The surface that the binder covers is a patch of ClpS where two helices meet nearby loops. The helices offer greasy side chains with a few acidic and polar ones among them, while the loops add aromatic rings, acidic groups and exposed backbone. The target is the ClpS protein of a Bacillota bacterium, an adapter that delivers certain proteins to the Clp protease for destruction. Every structure and every verdict on binding below comes from computation; none of these binders has been made or tested in a laboratory.

The target's sequence is: MSQVKKEQSKKTGIKIKFKEPSLYDVIMLNDDFTTMDFVVAILTELFDKNQPEAVELMLKVHKEGQAAVARYPFDIAETKRRAAVERARAEGFPFQLRLDKV

The binder, a small helical protein of 69 residues, starts as: SEEEELRILERQLRRARRDLRALARYIKRMRDNPDDRELLVLLYRDLKPREARLERRYRRLRERMEREA

Computed backbone of the complex, before any changes:
């Protein structure tokens, strides 16, 4: 539960509106230069995948050109996207993540 | 330029070799996921001859440039 107020506030017949934070899919994009081991490391270390899950997602990215790998509120998604891209640039990879609003 | 082409080939070759090593590891570790393992094997079998072609292109270009220097 991130920033939203409880749904339980409605006790008196008065309707109180709560807005859940908008969620974003983190979309991993394929490219011809980023290595498979880097992709798996990003998925396990930044996106909390175990190794079989990370390999499966890496294969999906390779096969389909992209895959949704995680879902978070914007600030968390953007922080992880930037951290991943920073690591990629440090190794000279053009690796990209896109955030799609759910 | 030939120098730029050589750098591109070297980078592609290094990446192909890294991916072959990673694929071998994943094939070994994914024994309980036969469909995923089969796809990994197919990727390995596709990449291995591509790595060989990159190696030949890199070697030929490097040798030509060394003779011309």
């Amino acid at each position: 539960m991130s920033q939203v107020k409880k749904e339980q506030s409605k006790k008196t017949g008065i309707k109180i509106k709560f807005k859940e934070p908008s969620l974003y899919d983190v979309i991993m994009l394929n490219d011809d230069f980023t290595t498979m081991d880097f992709v798996v490391a990003i998925l396990t270390e930044l996106f909390d995948k175990n190794q079989p899950e990370a390999v499966e997602l890496m294969l999906k990215v390779h096969k389909e050109g992209q895959a949704a790998v995680a879902r978070y509120p914007f600030d968390i998604a953007e922080t992880k996207r930037r951290a991943a891209v920073e690591r990629a640039r440090a190794e000279g990879f053009p690796f990209q993540l896109r955030l799609d609003k759910v | 330029s030939e120098e730029e082409e050589l750098r591109i080939l070297e980078r592609q070759l290094r990446r192909a070799r890294r991916d072959l090593r990673a694929l071998a590891r994943y094939i070994k570790r994914m024994r309980d996921n036969p469909d995923d393992r089969e796809l990994l094997v197919l990727l390995y079998r596709d990449l291995k001859p591509r790595e060989a072609r990159l190696e030949r292109r890199y070697r030929r270009l490097r040798e030509r440039m060394e003779r011309e220097a």

In the starting model, helix 1 of the binder does much of the work. Its R15 lies against the target's loop residues F33, T35 and F93, R18 pairs with the target's acidic D37 and E91, and D19 and L23 meet the target's M36. Further along, Y26 rests among the target's V40, V55 and M58. Helix 2 adds L39, L40 and L43, which face the target's V55, L59 and H62, and also places D36 near the target's E56. Each round below makes one substitution in the current lead, the best design so far, and keeps it only if the prediction improves.

The first round tries L23->K, in helix 1 of the binder. It is predicted to be very harmful, so the starting design remains the current lead. The original leucine packs against the target's M36, and the lysine still touches that residue, so this contact alone doesn't reveal the problem. A likely reason is that a charged side chain is a poor partner for greasy methionine. Nearby, the binder's D19 also loses its packing on M36, and R15 loses F33.

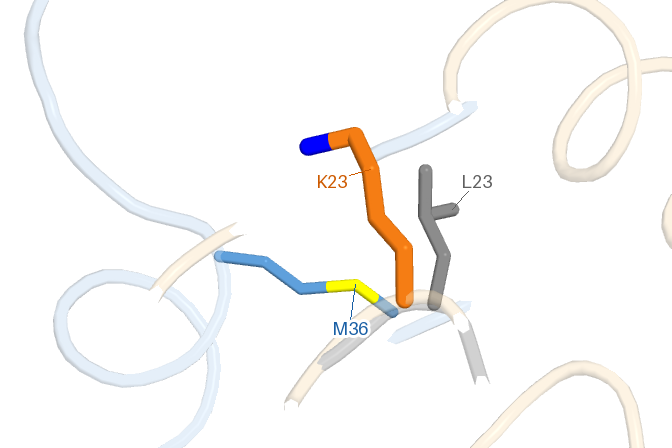
The substitution L23->K beside the target's M36, with the old side chain in gray, the new one in orange and the target residue in blue. Here and below, any dashes link polar atoms that lie close in one sampled model; the text goes by what most predictions agree on, which may be fewer bonds.

The next round moves one helical turn or so along, to Y26->N. The calculation strongly disfavors it, and the lead stays put. Y26 packs on the target's V40, V55 and M58. With asparagine there, the model no longer settles on a dependable placement of the binder, so there are no new contacts to interpret. The loss probably reflects a small, polar side chain replacing a large aromatic one on a greasy surface.

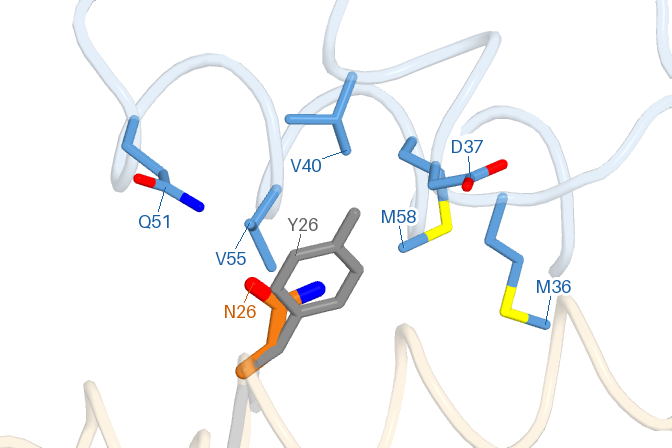
The substitution Y26->N, laid onto the earlier pose, near the target's M36, D37, V40, Q51, V55 and M58.

Round three turns to helix 2 with D36->K. It scores about level with the current lead, so it is not carried forward. D36 sits near the target's E56, acid facing acid, and packs on L59. The lysine instead forms a salt bridge with E56 and packs on P52, a swap that looks attractive on paper. Elsewhere, however, the binder's R18 gives up its salt bridges with the target's D37 and E91, which may offset the gain.

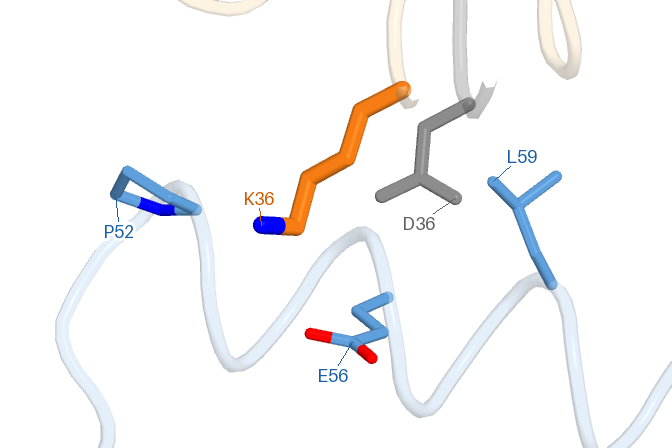
The substitution D36->K near the target's P52, E56 and L59.

Round four makes R15->Q in helix 1. By the model, this version is less likely to bind, and the lead is unchanged. The arginine packs on the target's F33, T35 and F93 and hydrogen-bonds to the backbone of G92; the glutamine keeps only T35. Its shorter, uncharged side chain presumably reaches less of the loop surface.

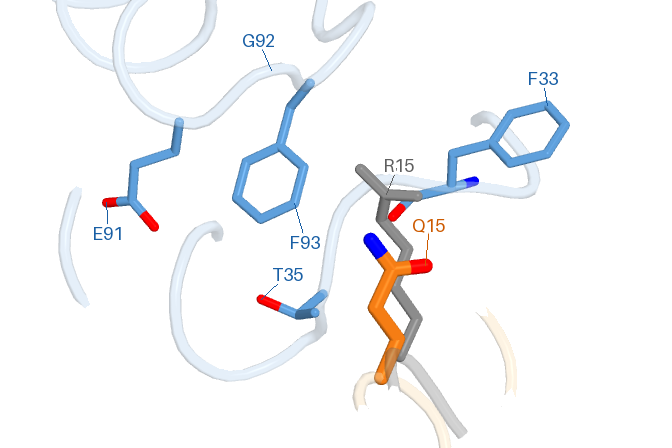
The substitution R15->Q near the target's F33, T35, E91, G92 and F93.

Round five returns to the tyrosine with Y26->I. It scores far below the current lead and is dropped. Isoleucine is greasy, as the surroundings are, yet the model again finds no placement it can trust. Greasiness by itself therefore seems insufficient here; the size or aromatic character of tyrosine may matter too.

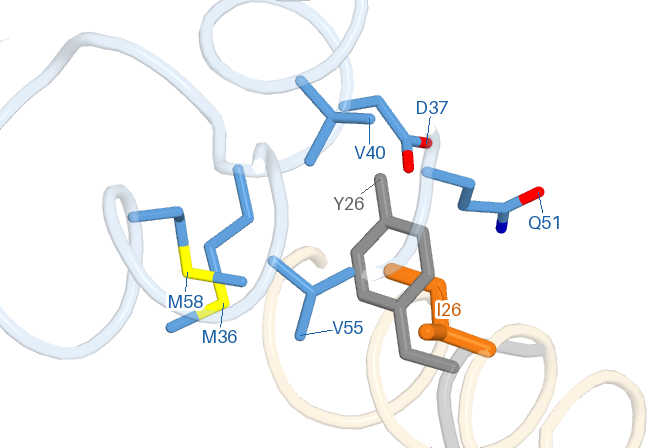
The substitution Y26->I near the target's M36, D37, V40, Q51, V55 and M58.

Round six tests the other branched greasy option, Y26->L. This too is predicted to be very harmful, and the lead stands. Here the binder does have a readable pose, but leucine makes only faint contact with the target's Q51, V55 and M58, and V40 is lost altogether. The simplest inference is that leucine is too small to fill the tyrosine's place.

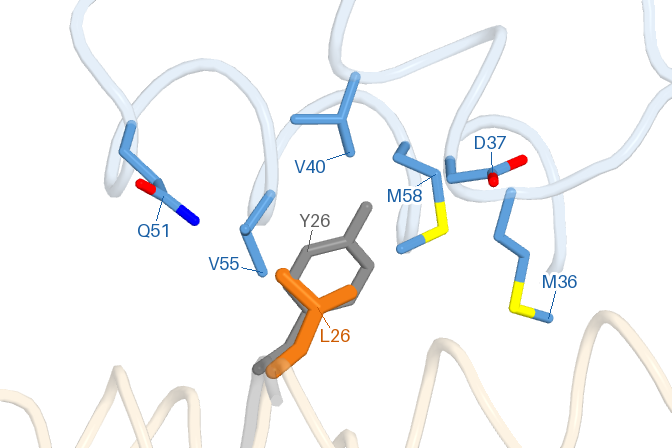
The substitution Y26->L near the target's M36, D37, V40, Q51, V55 and M58.

Round seven goes back to helix 2 with D36->L. The calculation favors it by a large margin, and it becomes the current lead. The aspartate's uneasy closeness to the target's E56 is gone, and the leucine packs on P52, V55 and E56. The earlier lysine brought much the same rearrangement in helix 1, including the loss of R18's salt bridges, without any benefit. The advantage therefore probably lies at position 36 itself, where an uncharged, greasy side chain suits P52 and V55.

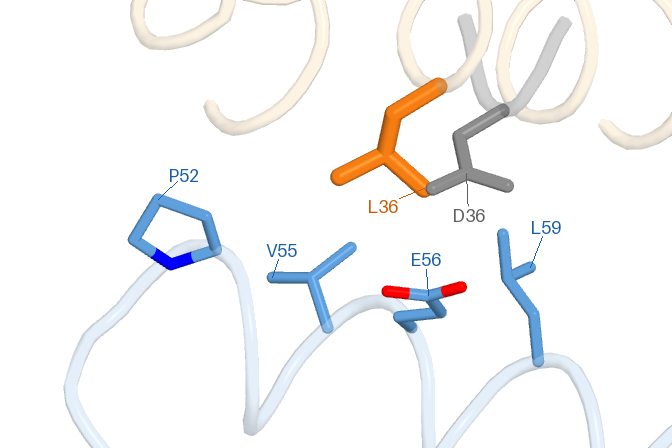
The substitution D36->L near the target's P52, V55, E56 and L59.

Round eight asks whether a bigger greasy group can take the same place, with L36->F. It scores far below the current lead, so leucine stays. The phenylalanine keeps its contact with the target's E56 but loses P52 and V55, even as R18 regains a salt bridge with D37. The bulkier ring probably fits this spot poorly.

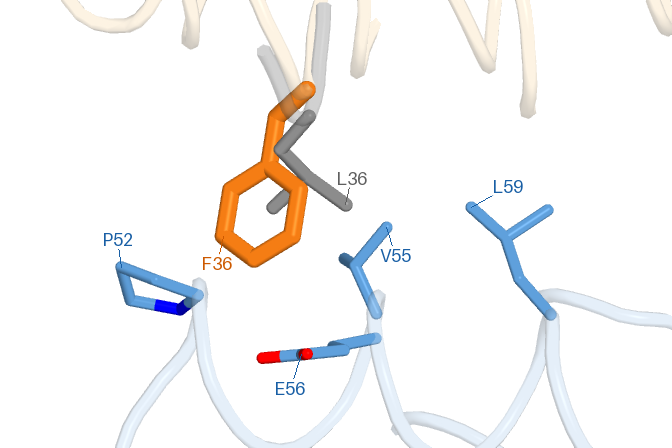
The substitution L36->F near the target's P52, V55, E56 and L59.

Round nine makes E38->G, also in helix 2. It is predicted to be harmless but no improvement, and the lead does not change. Neither the glutamate nor the glycine holds a steady contact with the target, which fits the flat result.

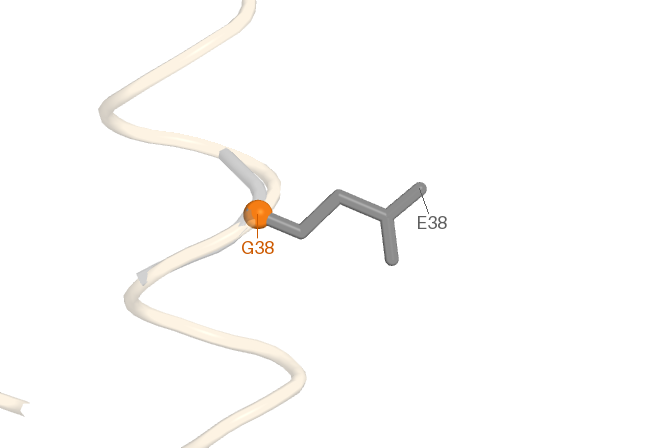
The substitution E38->G, at a position with no target residue close enough to be drawn.

Round ten repeats Y26->N, now with L36 in place. Once more the model rates it much less likely to bind, and the lead is kept. This time a pose can be read: the asparagine hydrogen-bonds to the target's Q51 but loses the packing on V40, V55 and M58, along with a hydrogen bond to D37. R18 picks up salt bridges with D37 and E91, yet they evidently don't make up the difference. One polar contact seems a poor trade for that broad greasy one.

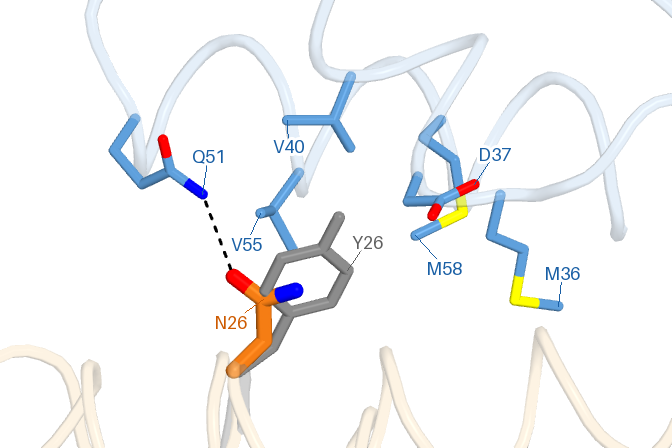
The substitution Y26->N, in the design carrying L36, near the target's M36, D37, V40, Q51, V55 and M58.

Round eleven tries L23->V in helix 1. It scores on a par with the current lead and is not adopted. Valine touches the target's M36 only lightly, but the binder's L47 now packs on that methionine and L43 reaches L59. Unlike the lysine tried earlier, valine is still greasy, which may be why the smaller side chain is tolerated.

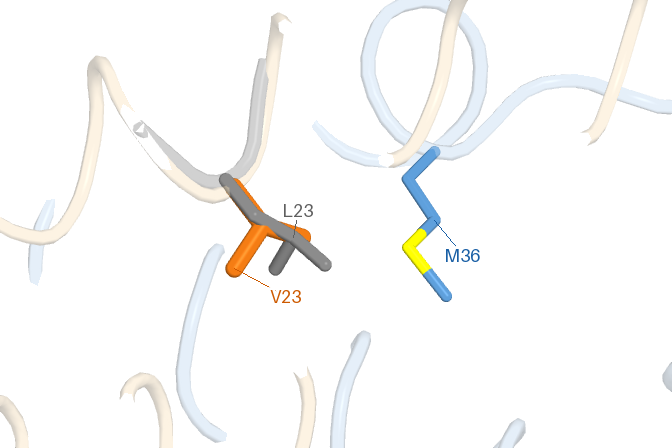
The substitution L23->V beside the target's M36.

Round twelve is R25->L, also in helix 1. The prediction barely moves, and the lead carries on as before. R25 forms a salt bridge with the target's D37, and the leucine has no steady contact. The binder's R18, however, takes up salt bridges with D37 and E91, so a neighboring arginine may be covering for the missing charge.

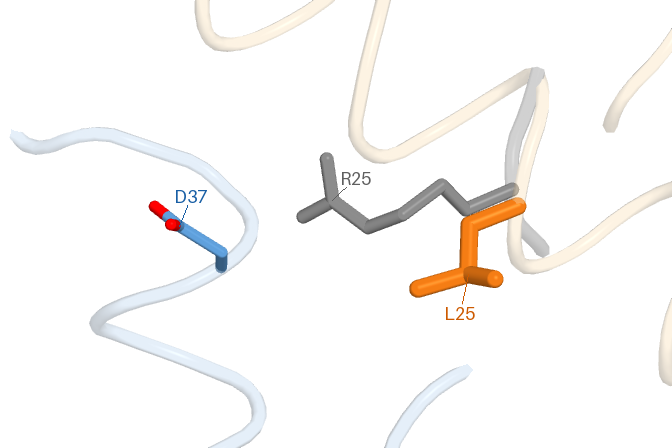
The substitution R25->L beside the target's D37.

Round thirteen makes D19->L. It is strongly disfavored by the calculation, and the aspartate is retained. D19 both packs on the target's M36 and hydrogen-bonds to its backbone; leucine keeps the packing but cannot make that hydrogen bond through its side chain. Contacts from R11, Q12 and R15 to the target's loop also disappear. Losing the polar anchor is a plausible cause.

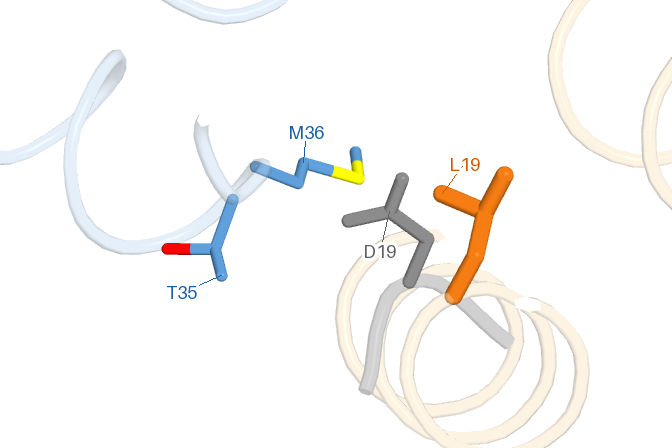
The substitution D19->L near the target's T35 and M36.

Round fourteen returns to position 25 with R25->E. The result is again close to neutral, and the lead remains. One might expect an acid near the target's D37 to be costly, but the glutamate makes no steady contact, while R18 forms a salt bridge with D37. As with leucine, R18 may be compensating.

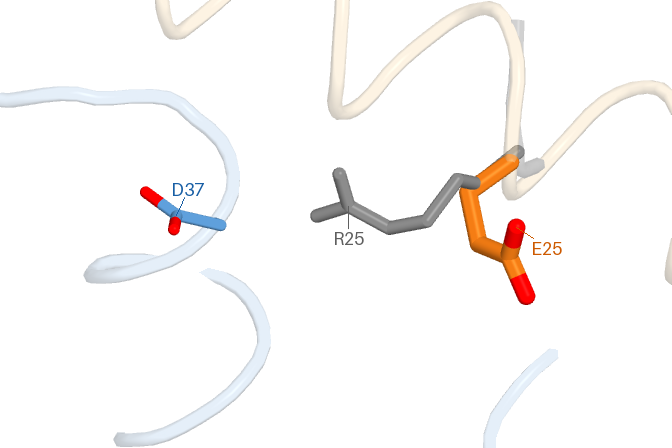
The substitution R25->E beside the target's D37.

Round fifteen makes R15->K. It scores above the current lead, by a clear though not dramatic margin, and replaces it. In the previous lead, R15 packs on the target's D32, F33, T34 and T35 and hydrogen-bonds to the backbone of D31, D32 and T34. The lysine keeps the packing on D32, F33 and T34 but only the hydrogen bond to T34. Fewer contacts don't explain a better result, though the positive charge is preserved beside an acidic loop.

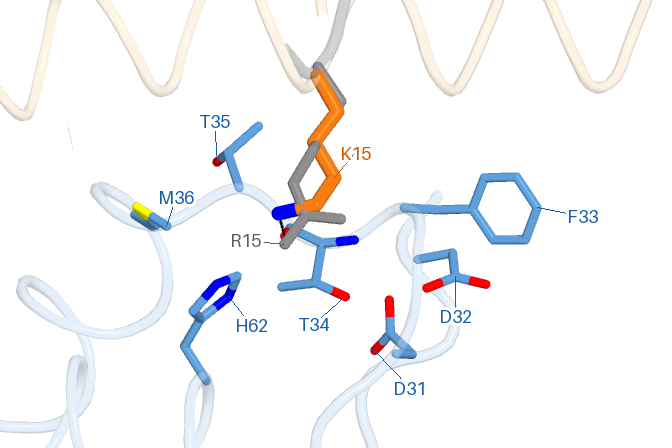
The substitution R15->K near the target's D31, D32, F33, T34, T35, M36 and H62.

Round sixteen makes R11->E, nearer the start of helix 1. It is predicted to make little difference, so R11 stays. Both side chains pack on the target's F33, and the charge reversal appears to matter little at this spot.

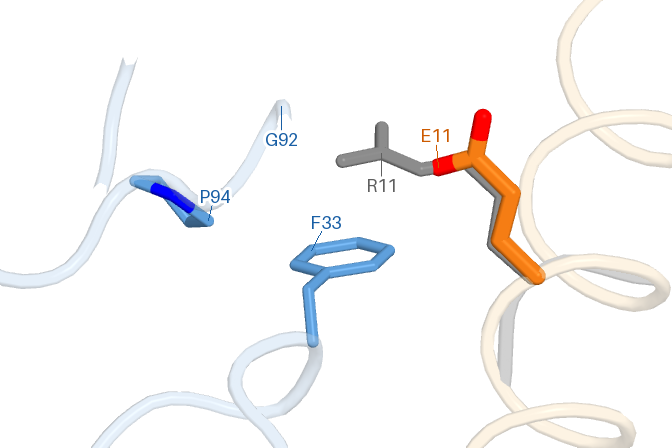
The substitution R11->E near the target's F33, G92 and P94.

Round seventeen makes R29->L, toward the end of helix 1. The model sees no meaningful change, and the lead holds. Arginine and leucine alike only graze the target's Q51. R25 loses its salt bridge with D37 while R18 gains one with E91, a reshuffle that seems to balance out.

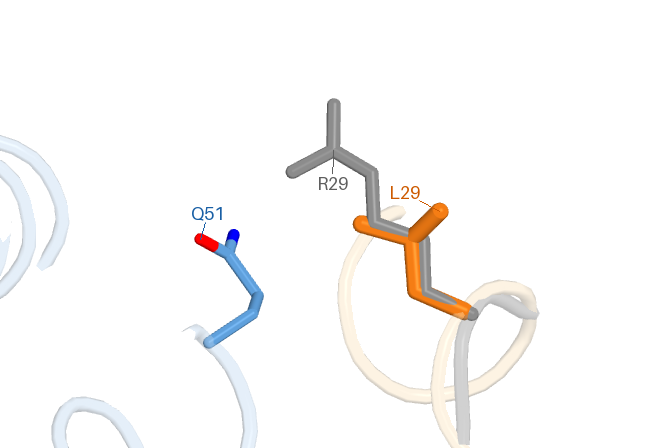
The substitution R29->L beside the target's Q51.

With all the rounds told, the best design is the starting binder with D36->L/R15->K, predicted to be far better than the start: SEEEELRILERQLRKARRDLRALARYIKRMRDNPDLRELLVLLYRDLKPREARLERRYRRLRERMEREA

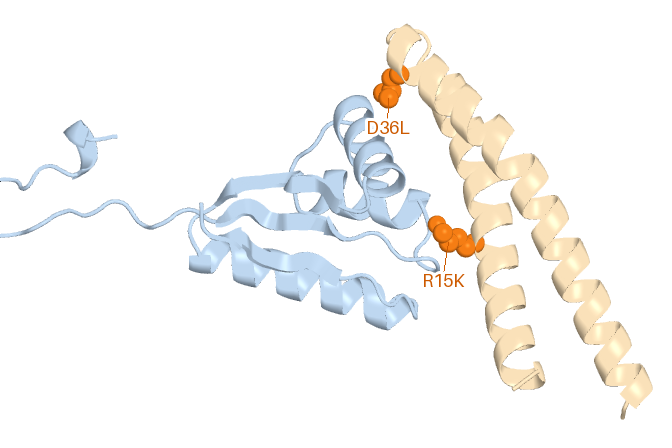
The whole final complex, with the target in pale blue, the binder in pale orange and the side chains that differ from the start as orange spheres.

What the predictions favor, then, is a binder that matches each part of this surface in kind. Around the target's V40, V55 and M58, they call for a tyrosine at position 26; asparagine, isoleucine and leucine all fare far worse. Beside P52 and V55, position 36 wants a mid-sized greasy side chain: leucine does much better than aspartate or lysine, and phenylalanine loses the benefit. Against M36, position 23 should stay greasy, with leucine or valine acceptable and lysine to be avoided, while position 19 should keep the aspartate that holds M36's backbone, at least in preference to leucine.

Along the acidic loop around D31 and D32, position 15 favors a long, positively charged side chain. Lysine is preferred to arginine, for reasons the contacts leave open, and glutamine does worse, though it was tried only in the starting design. Positions 11, 25, 29 and 38 tolerate the changes tried, so they carry less of the interface. For position 25, that tolerance may depend on R18 being there to meet D37; R18 itself was never varied, so its importance remains an inference. The main things to avoid are a charge pressed against M36, an acid next to E56, and a small or polar replacement for the tyrosine.